Reading a minibinder's interface, mutation by mutation

The starting design is a helical minibinder of 68 residues, modelled against 3-isopropylmalate dehydratase from Lutibacter, or possibly one domain of it. Nothing here is measured: structures and outcomes alike are computed.

Target sequence: MVKFNKILSTAVPLPIENITTNQIIPAQFLKTSTREGLEKKLFKDWRYHNDGSVNDDFILNKDAYFGKILITGNNFGCGKNHKNAIWAIHDYGFRVVISSSFNNNFKYNSLNNNILPAQISKGFLQTLLKITTSDPKSLILVDFEEQIVTLKDTNQSEKFEIN

Starting binder sequence: MDWKKILDELNVDNLDLDFLKDRYQKAKELAKGGDLKRAKRVILAIADFLERFPEQKDKVKRVRKMLQ

Co-folded model of the target and the binder:
């Protein structure tokens, strides 16, 4: 899918801190060996009500919000059993996760599984979350080679860390 | 409502934007599957994005009119 050192996309803002692997996919799927179908479990407990009906209040179910970039609150991917959660993120269609911090094992496993964990300052993260929430058509450029995240409409940019 | 004509008019392949091609494909799948209410919302989301390009504005107007 990504053939270049850059991704230009709209983004899905999920302004929740400390998202755990159990929230990324339900715990019963964290240890399965089967990758096929995990994308359907991404944030399943938030995307669906207990009766299986769609939770229209959750951002991934709002049709205006789409793209290859997920923007989250701090400390994304905490908890254990990261590989299956990362597979769900990737196979759902995301290629970049932007946060102000990541669990170290999540970061390592993301890089090994074609998900870029772009770490930026808290201030710039708050700006991205605000702008993408208020205007879902906002375009973000992620330059993998230069390690820069740019909000295209304003040209605000910041170097990101992947260490 | 003629979903084929609407989708043909909205074709985004010439923009070379992978995320938008993926969204367009989603609209096609929803329309084929009979989820027409959601297909309309996805199409409108694409149209809203395309308004940022001056050269796409006439296409967007035509698509919105077809959906009325």
């Amino acid at each position: 899918m990504v053939k270049f050192n850059k991704i230009l996309s709209t983004a899905v803002p999920l302004p929740i801190e400390n998202i755990t692997t159990n929230q990324i996919i339900p715990a019963q799927f964290l240890k399965t060996s089967t990758r096929e179908g995990l994308e359907k479990k991404l944030f399943k407990d938030w995307r669906y009500h207990n009766d299986g009906s769609v939770n229209d209040d959750f951002i991934l179910n709002k049709d205006a919000y789409f793209g290859k970039i997920l923007i989250t609150g701090n400390n994304f991917g905490c908890g254990k059993n990261h590989k299956n959660a990362i597979w769900a993120i990737h196979d759902y269609g995301f290629r970049v996760v932007i946060s102000s911090s990541f669990n170290n094992n999540f970061k390592y496993n993301s890089l090994n599984n074609n998900i870029l964990p772009a770490q930026i300052s808290k201030g710039f993260l708050q700006t991205l979350l605000k702008i993408t929430t208020s205007d879902p058509k906002s375009l973000i450029l992620v330059d993998f080679e230069e390690q820069i995240v740019t909000l295209k409409d304003t040209n605000q940019s910041e170097k990101f860390e992947i260490n | 409502m003629d979903w084929k004509k609407i989708l043909d008019e909205l074709n985004v392949d010439n923009l070379d934007l992978d995320f938008l091609k993926d969204r367009y494909q989603k609209a096609k799948e929803l329309a084929k599957g009979g989820d027409l209410k959601r297909a309309k919302r996805v199409i409108l989301a694409i149209a809203d994005f395309l308004e940022r390009f001056p050269e796409q504005k006439d296409k967007v107007k035509r698509v919105r009119k077809m959906l009325q």

The binder lays its second and third helices against a stretch of strand and several loops on the target. From helix 2, Phe19 packs on the target's Leu8, Ser9, Thr10, Phe66, Gly67, Lys68 and Leu139. Leu20 and Arg23 also lean on Phe66, and Asp22 pairs with Lys68. From helix 3, Phe49 rests on the target's Thr10, Lys137 and Leu139, while Arg52 reaches Asp153. The binder's Arg23, Arg38 and Arg41 all form salt bridges with the target's Asp63.

Each trial mutates the binder and is compared with the current lead, the best design up to that point.

Trial 1. Q: Phe19 and Phe49 pack around the target's Thr10 and Leu139, while Leu67, in helix 4, makes no lasting contact. If we make F19H, F49Y and L67F, do we lose predicted affinity? A: Yes, it falls sharply. The variant has no reliable pose. Adding polar atoms to both interface rings may be the trouble, but the three mutations cannot be judged separately.

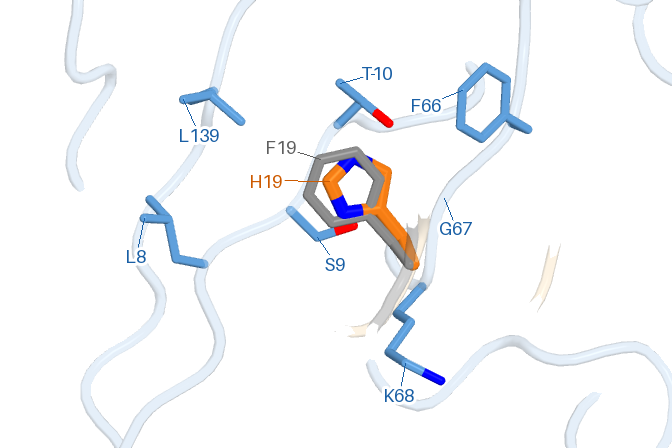
F19H beside the target's Thr10, Phe66 and Leu139, with the old side chain gray, the new one orange and target residues blue. In every panel, a dashed line is a polar contact in that particular model; the description keeps to bonds found in a majority of the models.

Trial 2. Q: Asp48, in helix 3, only grazes the target's Lys137. Is the D48N variant predicted to bind more strongly? A: No, it appears comparable, and the current lead stays. Asn48 grazes Lys137 too. Elsewhere, Ala45 meets the target's Phe66, and Arg23 loses its packing and salt bridge with Asp63. In this pose, the charge at position 48 seems to count for little.

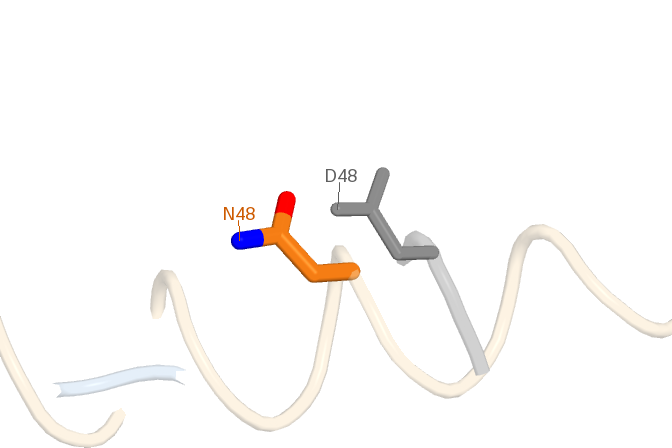
D48N, with no target residue near enough to draw.

Trial 3. Q: Arg38, in helix 3, forms a salt bridge with the target's Asp63. Good or bad for predicted binding: R38Q? A: Good, and the variant becomes the current lead. Gln38 has no stable contact, but Ala45 now packs on Asp63, and Asp48's backbone hydrogen-bonds to the target's Lys137. Phe19 leaves Leu8, and Arg23 loosens from Asp63. Perhaps the arginines were crowding one carboxylate, and removing one lets helix 3 settle.

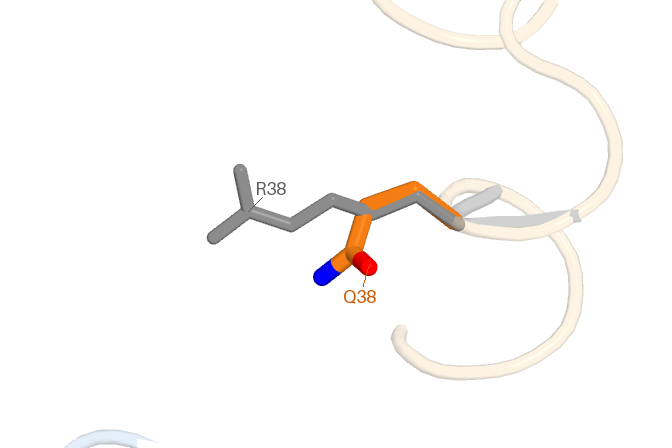
R38Q, with the old binder laid onto the new pose and no target residue near enough to draw.

Trial 4. Q: Asp48 now has that backbone hydrogen bond to the target's Lys137. If we make D48N here, do we lose predicted affinity? A: Yes, it falls. Asn48 merely brushes Lys137. Asparagine has the same backbone, so the effect is probably indirect: the negative charge may help hold the lysine close in this pose. A mutation that is harmless in one design can be costly in another.

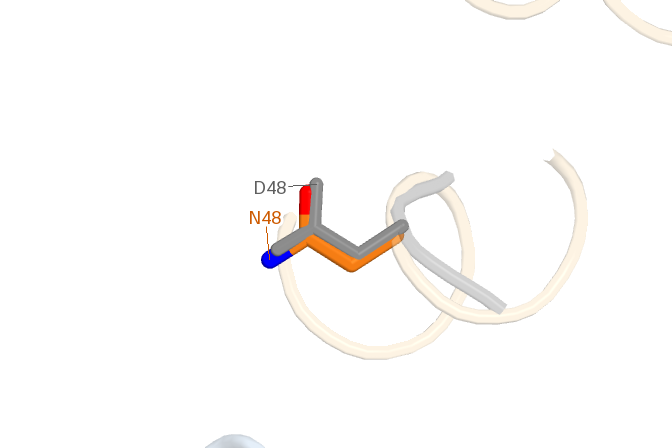
D48N, drawn without target residues because none is close enough.

Trial 5. Q: Phe19 lies among the target's Ser9, Thr10, Phe66, Gly67, Lys68 and Leu139. Is the F19Y variant predicted to bind more strongly? A: No, it appears to bind far more weakly, and no dependable pose emerges. Tyrosine adds only a hydroxyl, which suggests a snug site with no room or hydrogen-bonding partner for it.

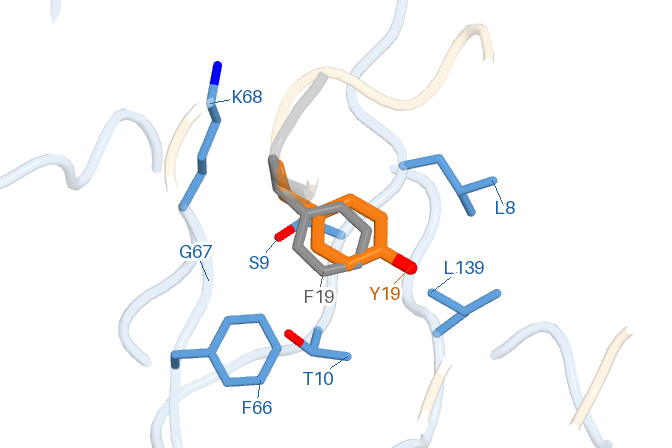
F19Y among the target's Ser9, Thr10, Phe66, Lys68 and Leu139.

Trial 6. Q: Arg52, in helix 3, hydrogen-bonds to the backbone of the target's Lys137, packs on Leu139 and pairs with Asp153. Good or bad for predicted binding: R52K? A: Good, and this is the new current lead. Lys52 gives up the hydrogen bond but keeps the packing and the salt bridge, while neighboring Glu51 gains a salt bridge with Lys137. The slimmer side chain may leave room for that pairing.

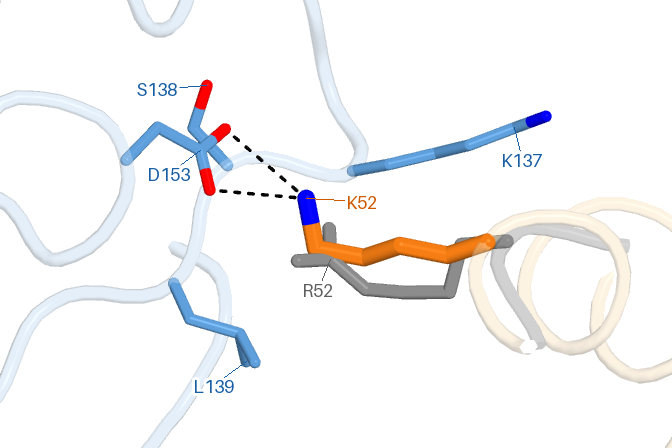
R52K with the target's Lys137, Ser138, Leu139 and Asp153.

Trial 7. Q: Arg23 packs on the target's Phe66, while Asp35, in a loop, and Leu44, in helix 3, have no regular contact. If we make R23H, D35N and L44I, do we lose predicted affinity? A: No, we gain it, and all three mutations enter the current lead. His23 packs on Phe66, Asn35 and Ile44 stay clear of the target, and Lys52 adds packing on Lys137. A ring may suit Phe66 well, but no single mutation can take the credit.

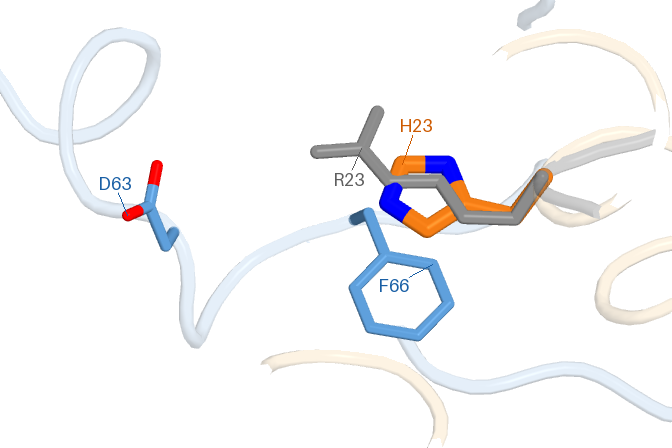
R23H near the target's Asp63 and Phe66.

Trial 8. Q: In the current lead, Leu17, in the loop before helix 2, packs on the target's Leu8. Is the L17Q variant predicted to bind more strongly? A: No, it appears much weaker. Gln17 lets go of Leu8. His23, Lys26 and Gln38 gain polar contacts with the target's Asp63, but Ala45 leaves it, and Asp48 and Glu51 lose their bonds to Lys137. Leucine's nonpolar contact probably helps set the binder's position.

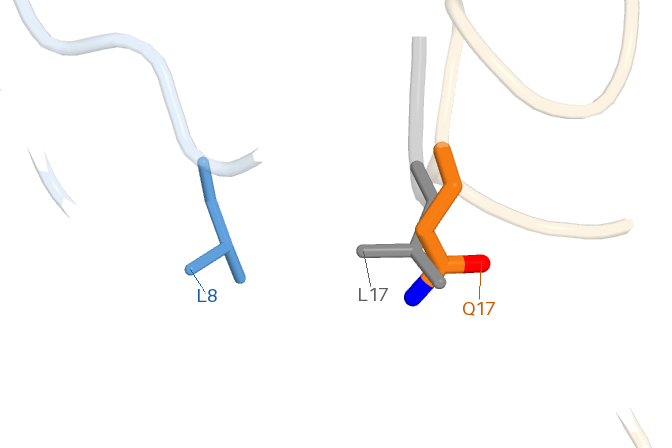
L17Q beside the target's Leu8.

Trial 9. Q: His23, in helix 2, rests against the target's Phe66. Good or bad for predicted binding: H23S? A: Very bad. Ser23 hardly reaches Phe66. Ala45 and Phe49 pick up contacts with that ring, and Ile44 replaces Ala45 at Asp63, while Phe19 loses the target's Gly67 and Lys52 loses Leu139. Serine is probably too small to cover Phe66, so the interface shifts.

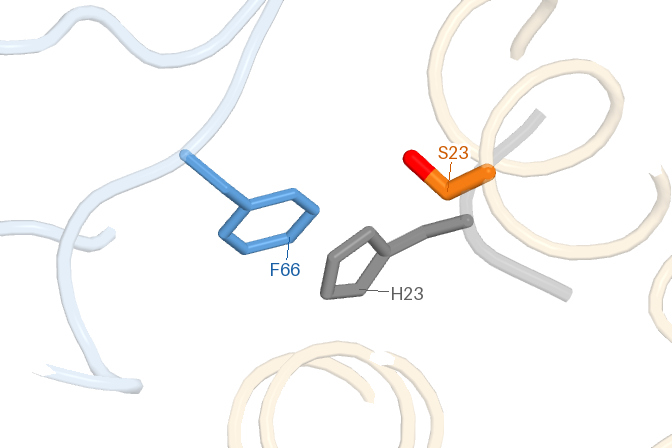
H23S next to the target's Phe66.

Trial 10. Q: Phe19 still sits between the target's Thr10, Phe66 and their neighbors, but the current lead has changed since trial 5. If we make F19Y now, do we lose predicted affinity? A: Yes, heavily. Again the model finds no convincing pose. The improvements elsewhere apparently do nothing to accommodate the hydroxyl.

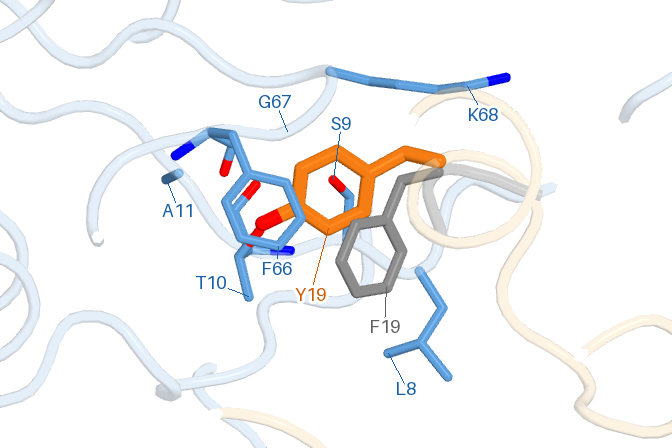
F19Y laid onto the earlier design's pose, near the target's Ser9, Thr10, Phe66 and Lys68.

Trial 11. Q: Leu17 packs on the target's Leu8, and in helix 2, Asp18 skims Lys68 and Leu20 packs on Phe66. Is the variant with L17I, D18A and L20A predicted to bind more strongly? A: No, it appears far weaker, and its placement is uncertain. Reshaping one leucine and shortening another may undermine the nonpolar surface around Phe19, though each mutation's share is unknown.

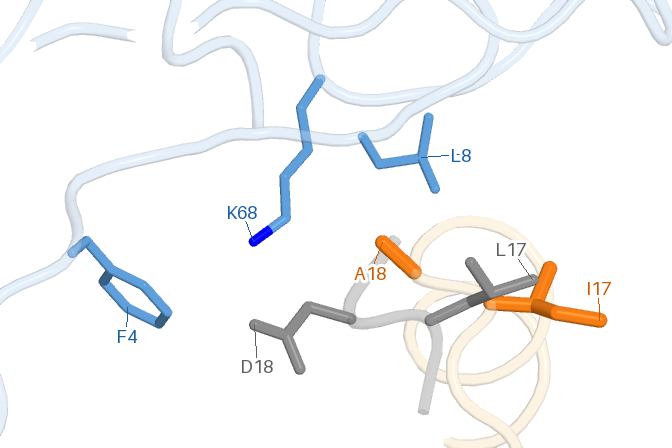
D18A and L17I laid onto the earlier design's pose, with the target's Phe4, Leu8 and Lys68.

Trial 12. Q: Arg41, in helix 3, packs on the target's Asp63 and forms a salt bridge with it. Good or bad for predicted binding: R41P? A: Bad, by a wide margin. Pro41 still touches Asp63 but cannot pair with its charge, and Ala45 loses contact with it. Proline also lacks the backbone NH that a helix relies on, so lost charge and distortion may both contribute.

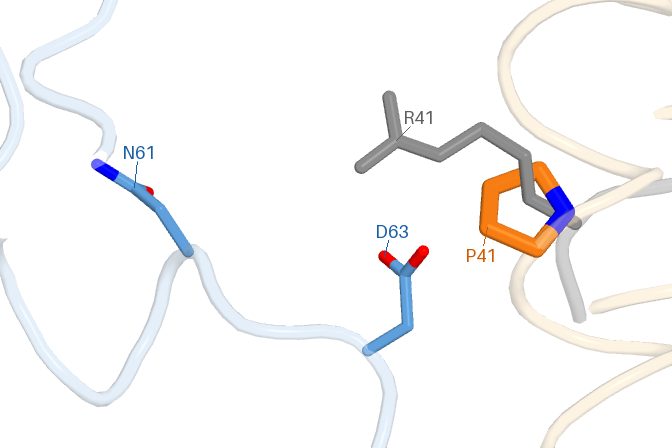
R41P near the target's Asn61 and Asp63.

Trial 13. Q: Phe19 and Phe49 flank the target's Thr10 and Leu139, and Ala45, in helix 3, touches Asp63. If we make F19V, A45D and F49W, do we lose predicted affinity? A: Yes, a great deal. No trustworthy pose remains. Valine could leave a cavity, aspartate could repel Asp63 and tryptophan could be too bulky, but this trial cannot tell these apart.

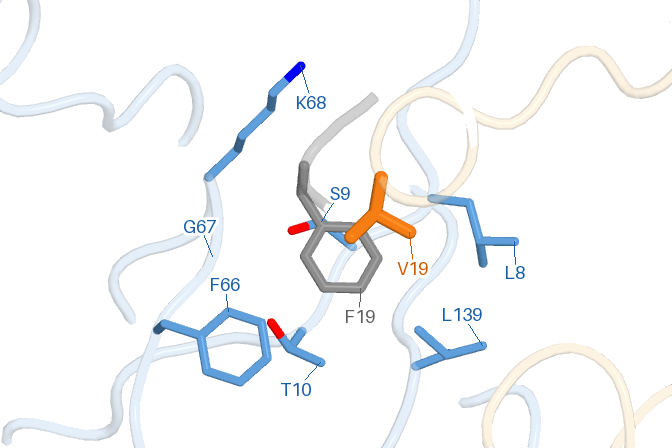
F19V among the target's Leu8, Thr10, Phe66 and Leu139.

Trial 14. Q: Phe49 packs on the target's Thr10, Lys137 and Leu139. Is the F49L variant predicted to bind more strongly? A: No, it appears to bind more weakly. Leu49 keeps the same partners, but contacts shift elsewhere: Leu17 leaves the target's Leu8, Phe19 trades Gly67 for Leu8, and Asp22 parts from Lys68, while His23 and Lys26 gain bonds to Asp63. Leucine probably offers suitable chemistry but fills the space less well.

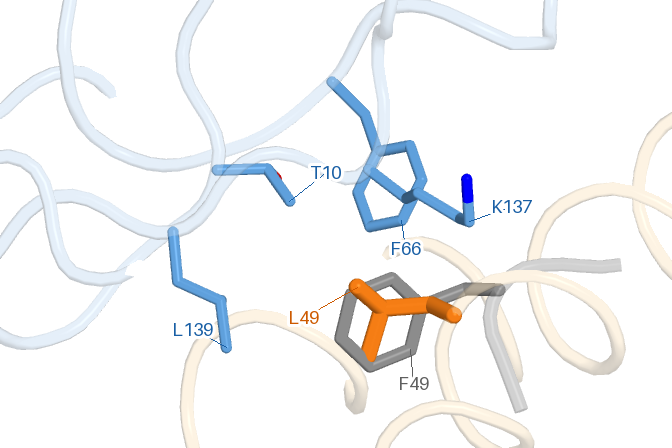
F49L with the target's Thr10, Phe66, Lys137 and Leu139.

Trial 15. Q: Phe19 packs on the target's Phe66 and the surrounding residues, while Asp48's backbone and Glu51's side chain hold Lys137. Good or bad for predicted binding: F19Y, D48P and E51G? A: Severely bad. The model cannot place the variant with confidence. F19Y does this alone, so we learn little about the other two, although proline and glycine generally destabilize helices.

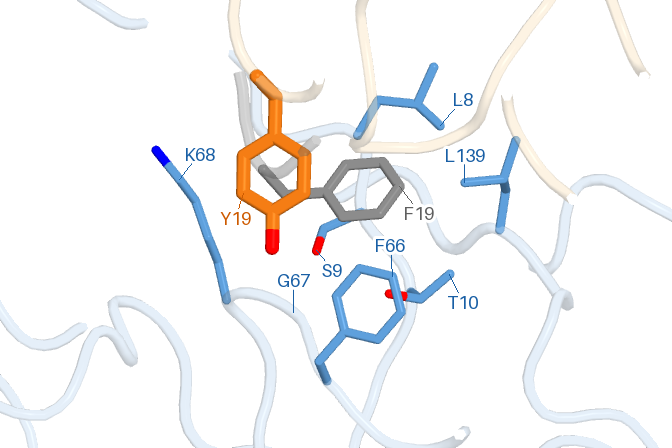
F19Y laid onto the earlier design's pose, among the target's Leu8, Thr10, Phe66 and Leu139.

Trial 16. Q: Leu17 leans from its loop onto the target's Leu8. If we make L17V, do we lose predicted affinity? A: Yes, it drops steeply, leaving no settled pose. Being nonpolar is apparently not enough. Valine is shorter and branches next to the backbone, so it may miss Leu8 or alter the loop. Glutamine's result suggests that length alone is not enough either.

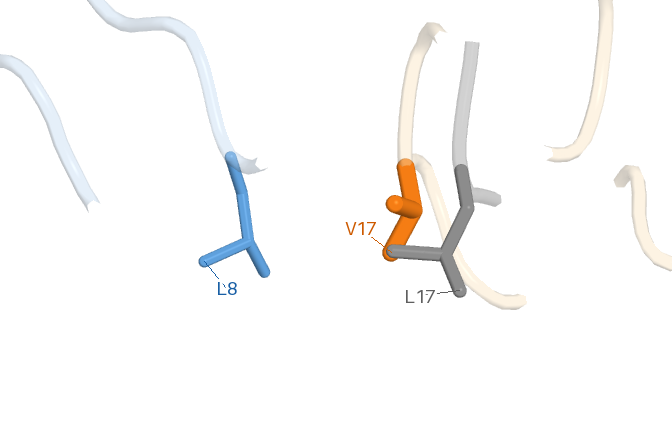
L17V beside the target's Leu8.

Trial 17. Q: His23 lies against the target's Phe66. Is the H23Q variant predicted to bind more strongly? A: No, it appears weaker, though less drastically than with serine. Gln23 still packs on Phe66, so the contacts alone do not explain the loss. Glutamine has the reach, but histidine's flat ring may fit better.

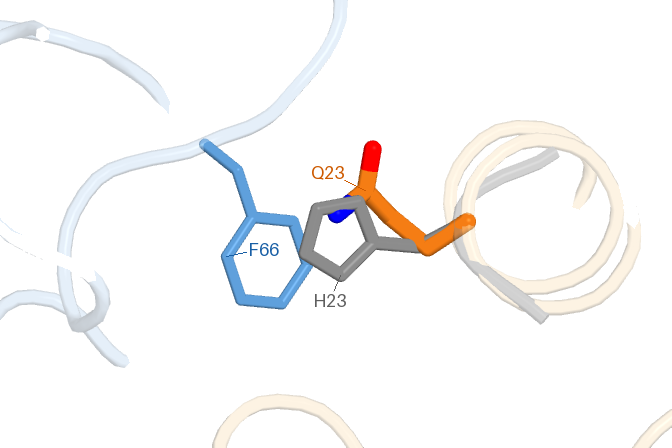
H23Q next to the target's Phe66.

Trial 18. Q: Phe19 occupies its site by the target's Phe66, Asp48's backbone bonds to Lys137, and Lys52 packs on Lys137 and Leu139 while pairing with Asp153. Good or bad for predicted binding: F19H, D48E and K52S? A: Very bad. No credible pose is found. Histidine brings polarity to Phe19's site and serine cannot form the salt bridge, but none of these mutations is tested alone.

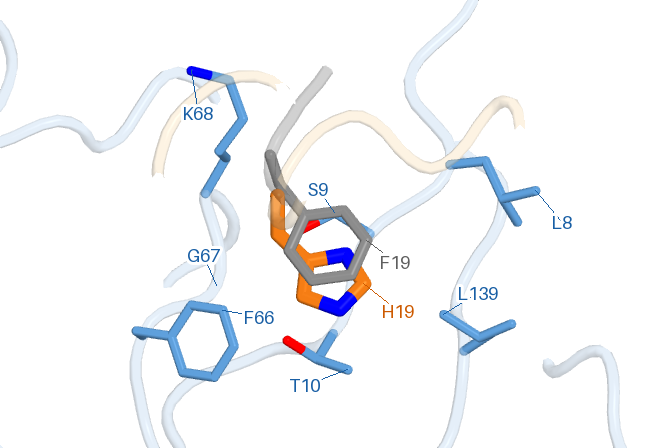
F19H among the target's Ser9, Thr10, Phe66 and Leu139.

Trial 19. Q: Phe49 covers the target's Thr10, Lys137 and Leu139. If we make F49H, do we lose predicted affinity? A: Yes, it falls a long way. His49 keeps Thr10 and Lys137 but exchanges Leu139 for Phe66. Phe19 loses Gly67 and Lys68, and Leu17 loses Leu8, despite new polar contacts with the target's Asp63. Since leucine costs less, nonpolar character seems to matter more here than a ring does.

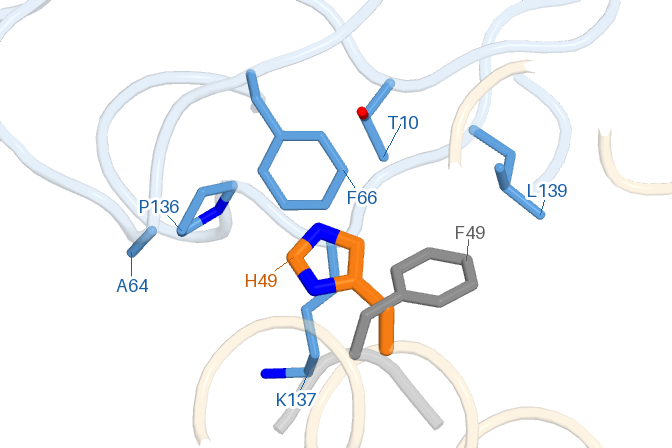
F49H with the target's Thr10, Phe66, Lys137 and Leu139.

The best design overall comes from trial 7 and carries R23H, D35N, R38Q, L44I and R52K. It is predicted to bind far better than the starting design, and its modelled interface is confident.

Final binder sequence: MDWKKILDELNVDNLDLDFLKDHYQKAKELAKGGNLKQAKRVIIAIADFLEKFPEQKDKVKRVRKMLQ

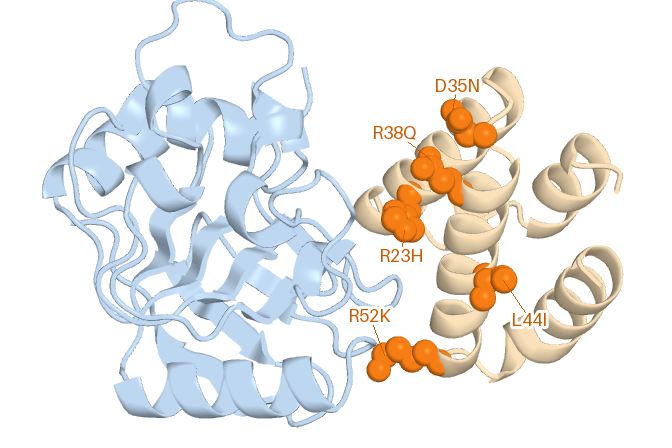
The final complex, with the target pale blue, the binder pale orange and the side chains that differ from the start as orange spheres.

The predictions favor a closely fitted nonpolar core. The binder's Phe19 fills the site by the target's Thr10, Phe66 and Leu139, and Phe49 covers Thr10, Lys137 and Leu139. Leucine is preferred at position 17, against Leu8. Histidine does better than glutamine or serine at position 23, where it joins Leu20 on Phe66.

Around that core, the favored design pairs charges: the binder's Asp22 with the target's Lys68, Arg41 with Asp63, Glu51 with Lys137, and Lys52 with Asp153. Aspartate is preferred to asparagine at position 48 in the later pose, lysine to arginine at 52, and glutamine to arginine at 38.

The predictions argue against a hydroxyl on the ring at 19, smaller or more polar residues at 17 and 49, a very short side chain at 23, and proline at 41. Extra polar contacts with the target's Asp63 do not make up for disturbed nonpolar packing in any of these models.